Designing a nanobody against CutA

The target is the divalent-cation tolerance protein CutA from Magnetococcales. The site addressed here consists of two helical stretches and their adjoining loops, where hydrophobic side chains lie among charged and polar ones.

Target sequence: MAMILIWSTLPKEEMALQLGQQLVEEQLVACAHLLPAGRSVYRWQGALQQEVEWTLLLKTRESLYSQVERRLRELHPYEVPEIMATAVVQVWQGYLDWVQASAPEQSMENA

Starting nanobody sequence: QVQLQESGGGLVQPGGSLRLSCAASGTTIRRNALGWYRQAPGKERELVASIGSGDGTIYAESVEGRFTISRDNVKNTLYLQMNSLKPEDTAMYYCRDWNRDSWGQGTQVTVSS

Every structure and binding outcome here is computed, not measured. Residues are numbered sequentially along each chain, without an antibody scheme.

In the starting model, the binder's CDR1 loop meets target Pro77 and Glu79, CDR2 follows the target backbone from Glu74 to Tyr78, and CDR3 and the framework reach target Lys12 to Gln18. This design is the initial running best, and each round mutates whichever design currently holds that place.

Round 1 changes tryptophan 98 to phenylalanine in CDR3, where the indole rests against target Lys12, Glu14, Met15 and Gln18. By the model's reckoning, the variant is a far weaker binder than the running best. No reliable binding pose emerges, suggesting that this design depends on the larger ring.

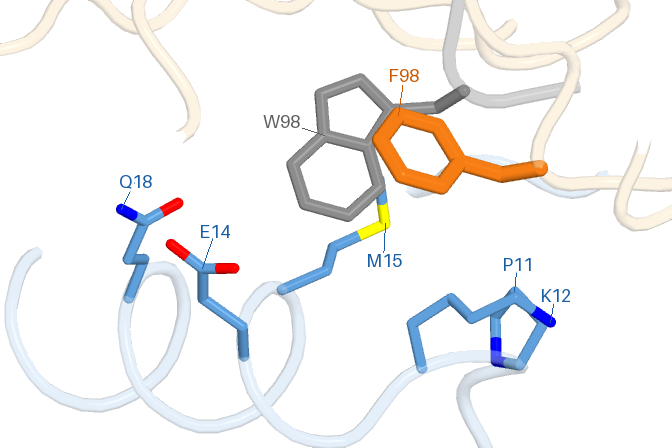
Tryptophan 98 to phenylalanine, with the old side chain gray, the new one orange, and target residues including Lys12, Glu14 and Met15 blue. Only one of the repeated predictions is pictured each time, with dashes for its possible hydrogen bonds; the text goes by what most predictions agree on, which may be fewer bonds.

Round 2 changes arginine 31 to leucine in CDR1, where the arginine forms a salt bridge with target Glu79. Once leucine is introduced, the nanobody is predicted to bind more tightly, and it becomes the running best. Leu31 makes no lasting contact, but binder Gly54 gains a backbone hydrogen bond with target Arg73. Releasing the salt bridge may let CDR2 settle differently.

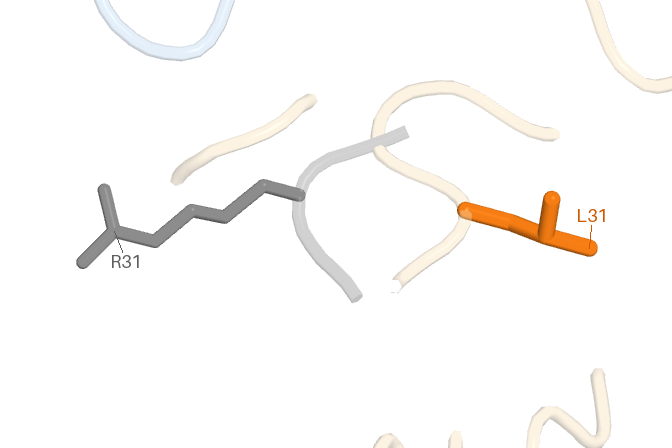
Arginine 31 to leucine, with the old binder overlaid on the new pose.

Round 3 changes asparagine 32 to aspartate in CDR1 and isoleucine 58 to leucine in CDR2. The asparagine touches target Glu79, and the isoleucine target Gln22 and Leu75. With both in place, the binder is expected to underperform the running best. Asp32 only grazes target Pro77, Leu58 adds target Leu19, and binder Trp98 loses target Glu14 and Gln18. Repulsion from target Glu79 or the altered branching at 58 could be responsible.

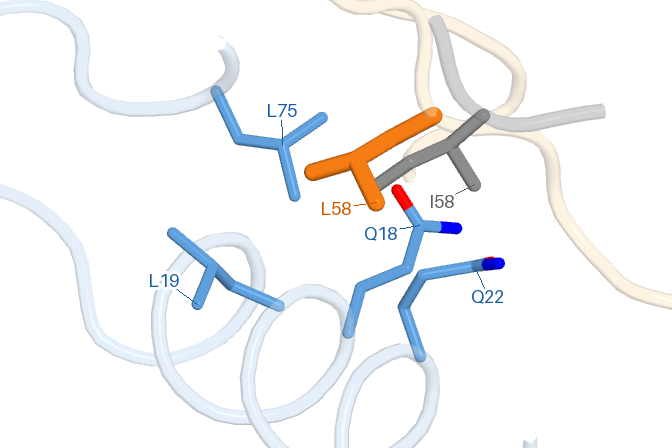
Isoleucine 58 to leucine, beside target Gln18, Leu19, Gln22 and Leu75.

Round 4 changes isoleucine 58 to valine, shortening the side chain that lies against target Gln22 and Leu75. Following this mutation, CutA is predicted to be bound far worse than by the running best. The model cannot place the variant with confidence, perhaps because valine leaves a gap beside target Leu75.

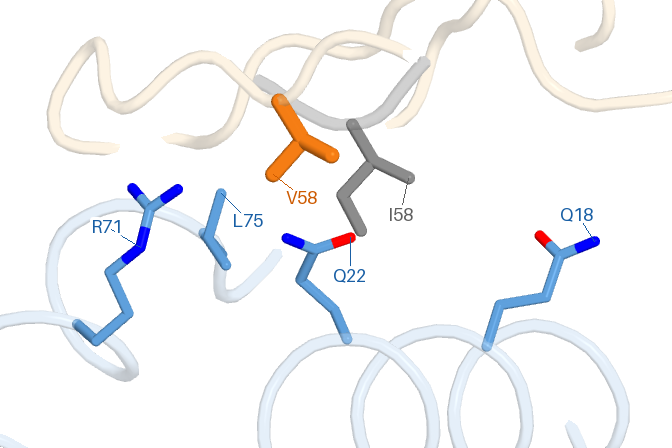
Isoleucine 58 to valine, near target Gln22 and Leu75.

Round 5 changes alanine 33 to glycine in CDR1 and tyrosine 59 to glutamate in CDR2. The alanine sits against target Pro77, while the tyrosine has no consistent partner. The computed verdict is favorable, and both mutations are carried forward. Gly33 scarcely meets the proline, and Glu59 stays out of contact. Binder Leu47 gains target Glu14 and Met15, and binder Ser50 hydrogen-bonds to target Gln18, while binder Trp98 gives up target Glu14 and Gln18. The interface seems to shift, though this round cannot assign the credit.

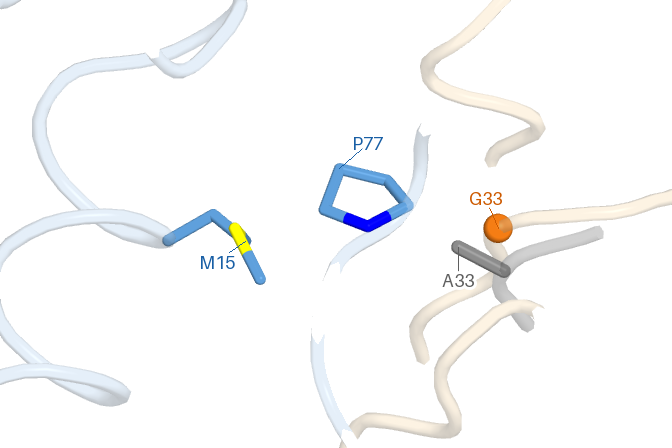
Alanine 33 to glycine, with target Met15 and Pro77.

Round 6 changes glycine 56 to asparagine, at a CDR2 position that shares a backbone hydrogen bond with target Glu74. In this variant, the modelled association is much weaker than in the running best. No convincing complex forms. Glycine permits backbone angles that other residues strain to adopt, and this loop may need them.

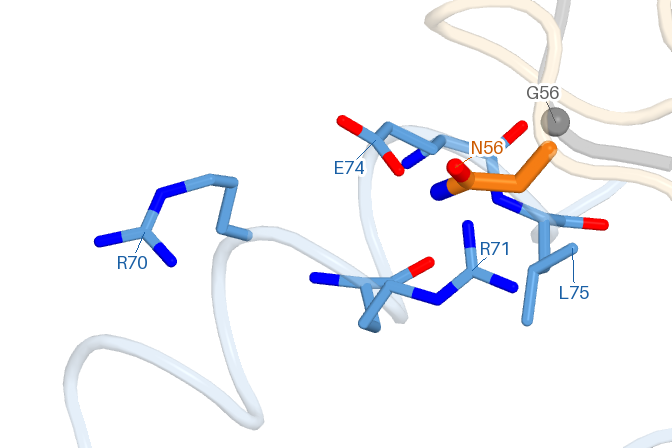
Glycine 56 to asparagine, overlaid on the earlier pose near target Arg71 and Glu74.

Round 7 changes glycine 52 to leucine, where CDR2 brushes target Glu74, Leu75 and His76. The model rates the variant a far weaker binder than the running best. Its placement is uncertain, probably because leucine needs room where the two backbones approach each other.

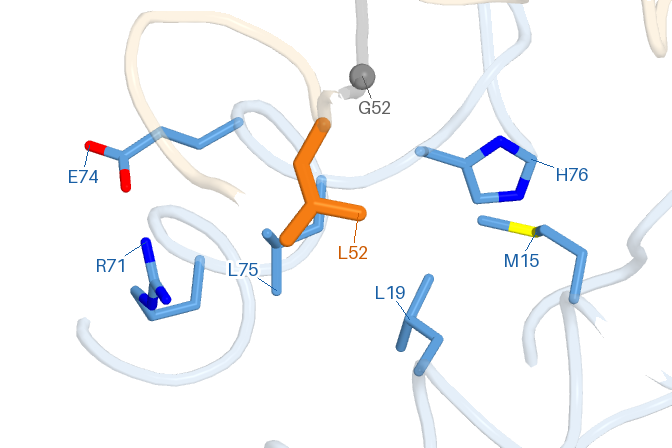
Glycine 52 to leucine, overlaid on the earlier pose near target Met15, Leu75 and His76.

Round 8 changes threonine 57 to valine, at a CDR2 position in light contact with target Arg71 and Leu75. Once valine is introduced, predicted binding becomes much weaker. Those light contacts persist, but the ones binder Leu47 and Ser50 gained in round 5 disappear. Since the two side chains are similar in shape, the threonine hydroxyl may help organize the loop.

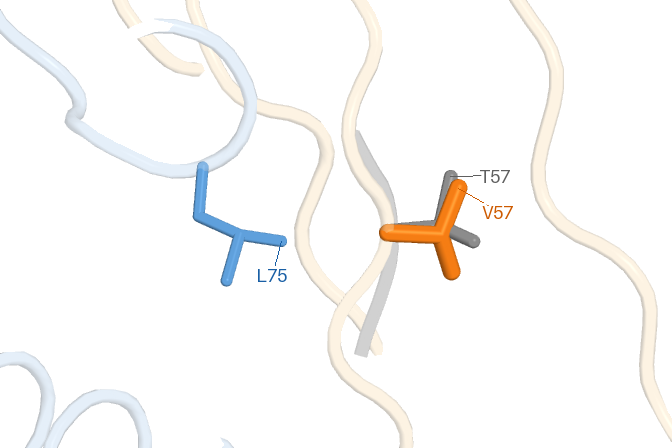
Threonine 57 to valine, beside target Leu75.

Round 9 changes glycine 33 to valine, at the edge of target Pro77. With valine in place, the binder is computed to fall far short of the running best. It finds no dependable pose, suggesting that a branched side chain crowds the proline.

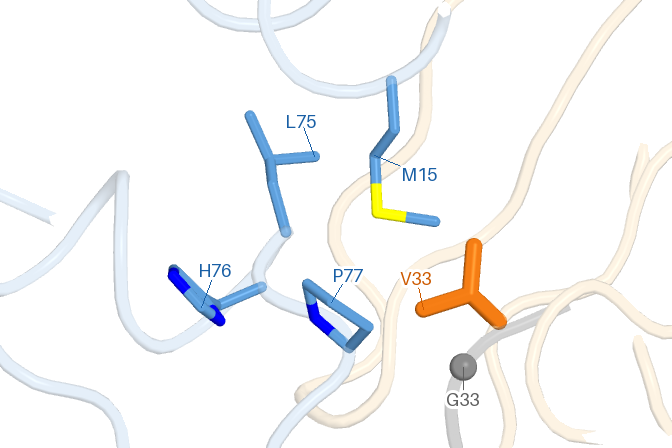
Glycine 33 to valine, near target His76 and Pro77.

Round 10 changes glycine 33 to aspartate, beside the same target proline. Following this mutation, the target is expected to be bound much worse than by the running best. Again the pose is unresolved, and burying a charge may add to the cost of bulk.

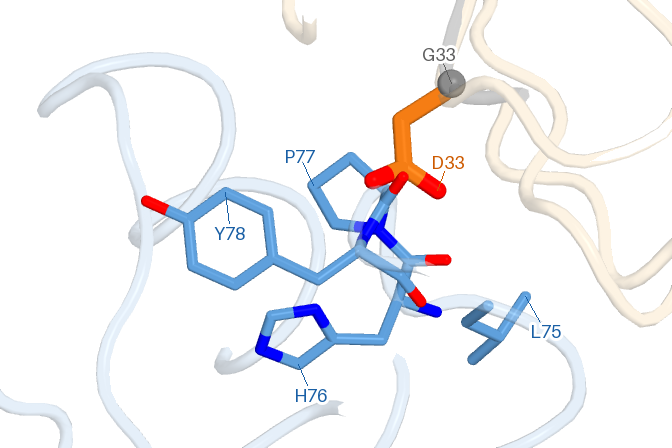
Glycine 33 to aspartate, overlaid on the earlier pose near target His76, Pro77 and Tyr78.

Round 11 changes aspartate 101 to arginine, reversing the CDR3 charge that pairs with target Lys12. The predicted verdict is strongly unfavorable. Arg101 finds no stable partner, and binder Arg96 loses both its contact with target Lys12 and its salt bridge to target Glu14. These charges appear to work as a network.

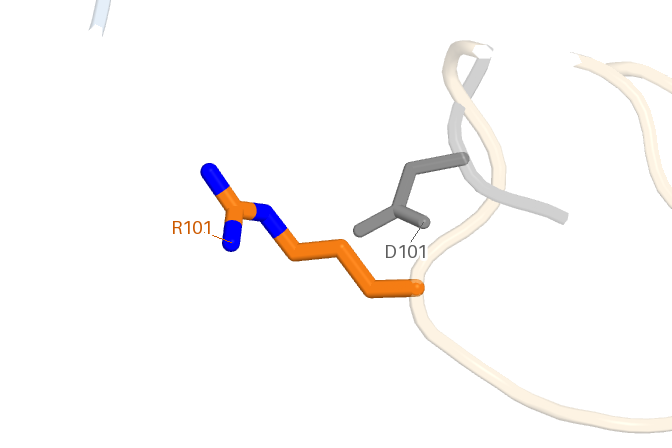
Aspartate 101 to arginine, with the old binder overlaid on the new pose.

Round 12 changes serine 53 to arginine and isoleucine 58 to serine, both in CDR2. Ser53 hydrogen-bonds to the backbone of target His76 and Tyr78, while Ile58 now covers target Gln18, Leu19, Gln22 and Leu75. In this variant, computed binding is far weaker than in the running best. No trustworthy pose remains, plausibly because polar and hydrophobic anchors are disturbed together.

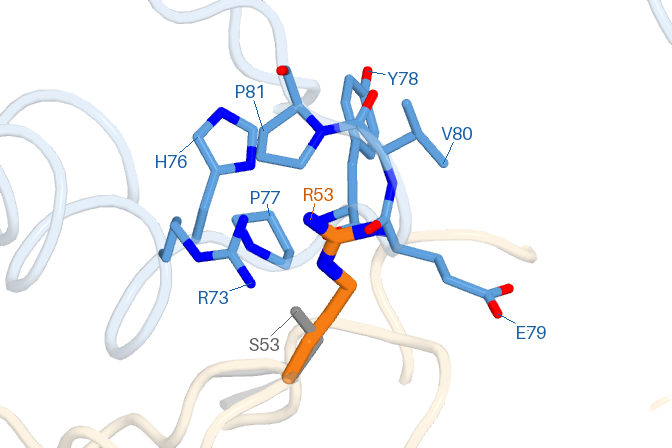
Serine 53 to arginine, overlaid on the earlier pose near target His76, Tyr78 and Glu79.

Round 13 changes serine 53 to arginine alone, replacing that partner of target His76 and Tyr78. By the model's reckoning, this is a weaker binder than the running best. Arg53 keeps the bond between backbones and lies along target Pro77, Tyr78 and Glu79, which apparently fails to repay the loss of serine's other hydrogen bonds. The milder penalty suggests that losing Ile58 also hurts in round 12.

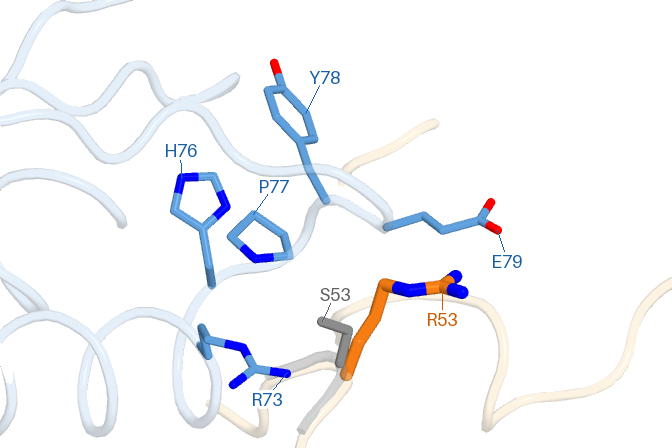
Serine 53 to arginine, with target His76, Pro77, Tyr78 and Glu79.

Round 14 changes glycine 33 to alanine, restoring the starting residue where glycine skims target Pro77. Once the methyl group returns, the nanobody is predicted to bind much more weakly. Ala33 presses on the proline, and binder Asp101 loses its salt bridge with target Lys12. Because binder Glu59 is retained, this isolates the value of glycine: even a methyl group seems to alter how the binder sits.

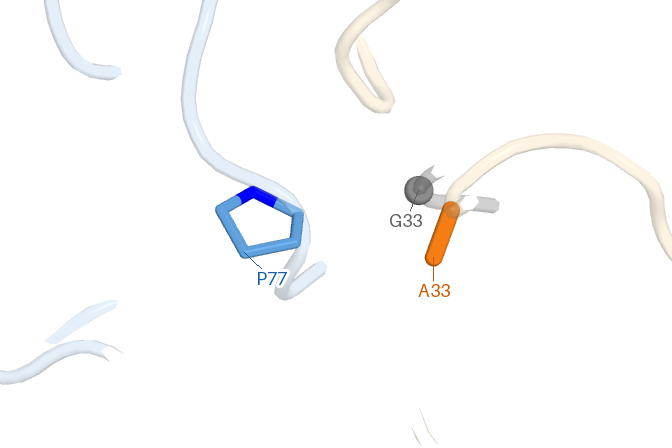
Glycine 33 to alanine, beside target Pro77.

Round 15 changes tryptophan 98 to threonine, where the indole now contacts target Lys12, Met15 and Pro77. With threonine in place, the binder underperforms the running best in the prediction. Only the Met15 contact survives, so threonine is probably too small to span this patch.

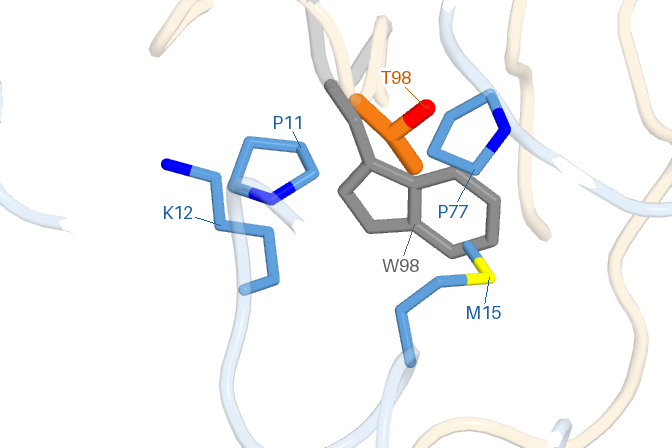
Tryptophan 98 to threonine, with target Lys12, Met15 and Pro77.

Round 16 changes arginine 96 to serine in CDR3. The arginine lies against target Lys12, despite their like charges, and forms a salt bridge with target Glu14. Following the mutation, CutA is predicted to be bound worse than by the running best. Ser96 holds no contact, and binder framework residue Tyr37 loses its hydrogen bond to Glu14, suggesting that the arginine helps position that glutamate.

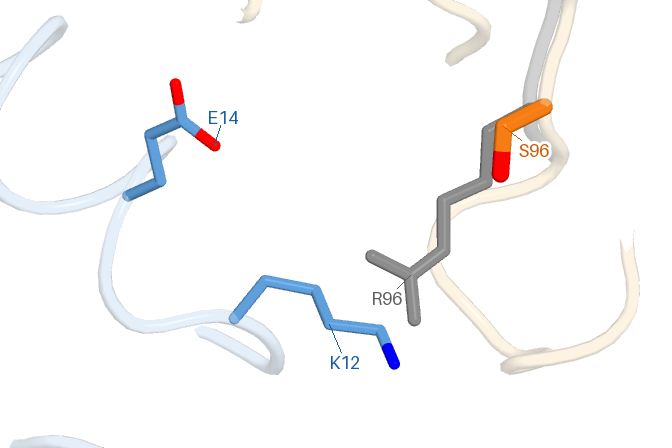
Arginine 96 to serine, with target Lys12 and Glu14.

Round 17 changes tryptophan 98 to phenylalanine, this time where the indole meets target Lys12, Met15 and Pro77. The computed verdict is favorable, and the variant becomes the running best. Phe98 keeps these partners, and both it and binder Arg100 gain backbone hydrogen bonds to target Lys12. Binder Leu31 and Asn99 now rest on target Glu79 and Tyr78, respectively. The contrast with round 1 points to the intervening mutations, which may seat the binder so that a smaller aromatic ring fits better.

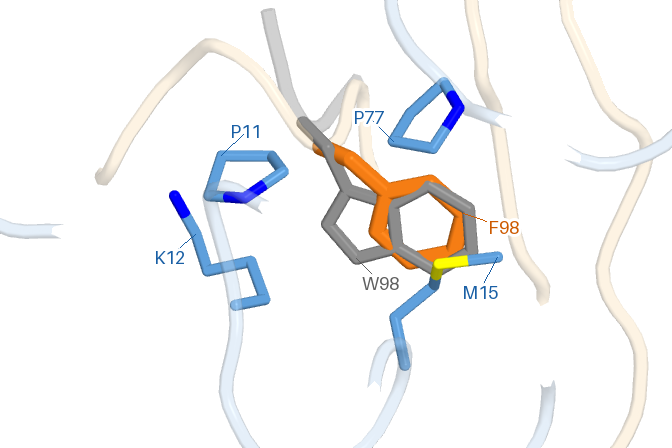
Tryptophan 98 to phenylalanine, with target Pro11, Lys12, Met15 and Pro77.

Round 18 changes glycine 56 to methionine and threonine 57 to glutamine. The glycine bonds to the backbone of target Glu74, and the threonine grazes target Arg71 and Leu75. In this variant, modelled binding is far weaker than in the running best. No credible pose is found. Both positions are sensitive in earlier rounds, so either mutation could be disrupting CDR2.

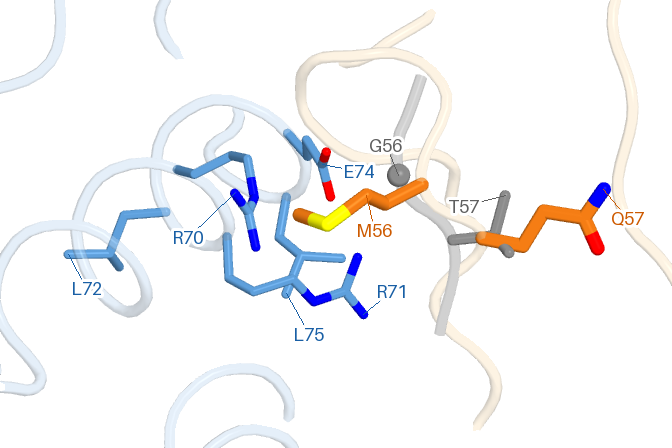
Glycine 56 to methionine and threonine 57 to glutamine, overlaid on the earlier pose near target Arg71, Glu74 and Leu75.

The best design overall comes from round 17 and is predicted to bind far better than the start, with a confidently modelled interface. It carries arginine 31 to leucine, alanine 33 to glycine, tyrosine 59 to glutamate and tryptophan 98 to phenylalanine.

Final sequence: QVQLQESGGGLVQPGGSLRLSCAASGTTIRLNGLGWYRQAPGKERELVASIGSGDGTIEAESVEGRFTISRDNVKNTLYLQMNSLKPEDTAMYYCRDFNRDSWGQGTQVTVSS

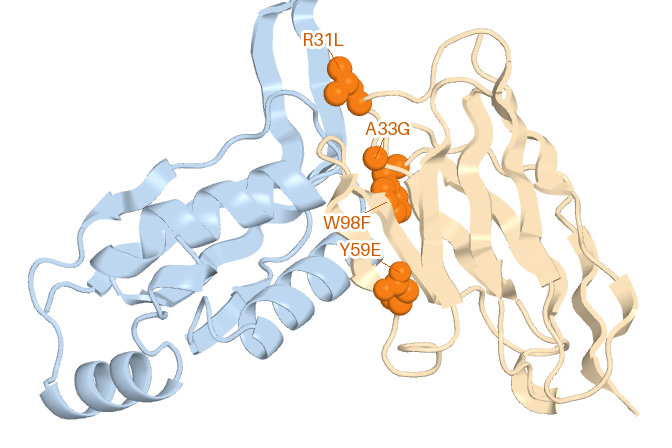
The final complex, with the target pale blue, the binder pale orange and side chains that differ from the start as orange spheres.

The predictions favor a binder that lies close along target Glu74 to Tyr78, with glycines at binder positions 33, 52 and 56 and small hydroxyl-bearing residues at 53 and 57. They favor isoleucine at 58 against target Leu19 and Leu75, leucine over arginine at 31, and an aromatic ring at 98 over target Met15, its preferred size depending on the rest of the interface. Binder Tyr37 and Arg96 hold target Glu14, while binder Asp101 pairs with target Lys12. The changes to avoid, by these predictions, are adding side chains at those glycines, placing small residues at 58 or 98, and removing or reversing the charges at 96 and 101.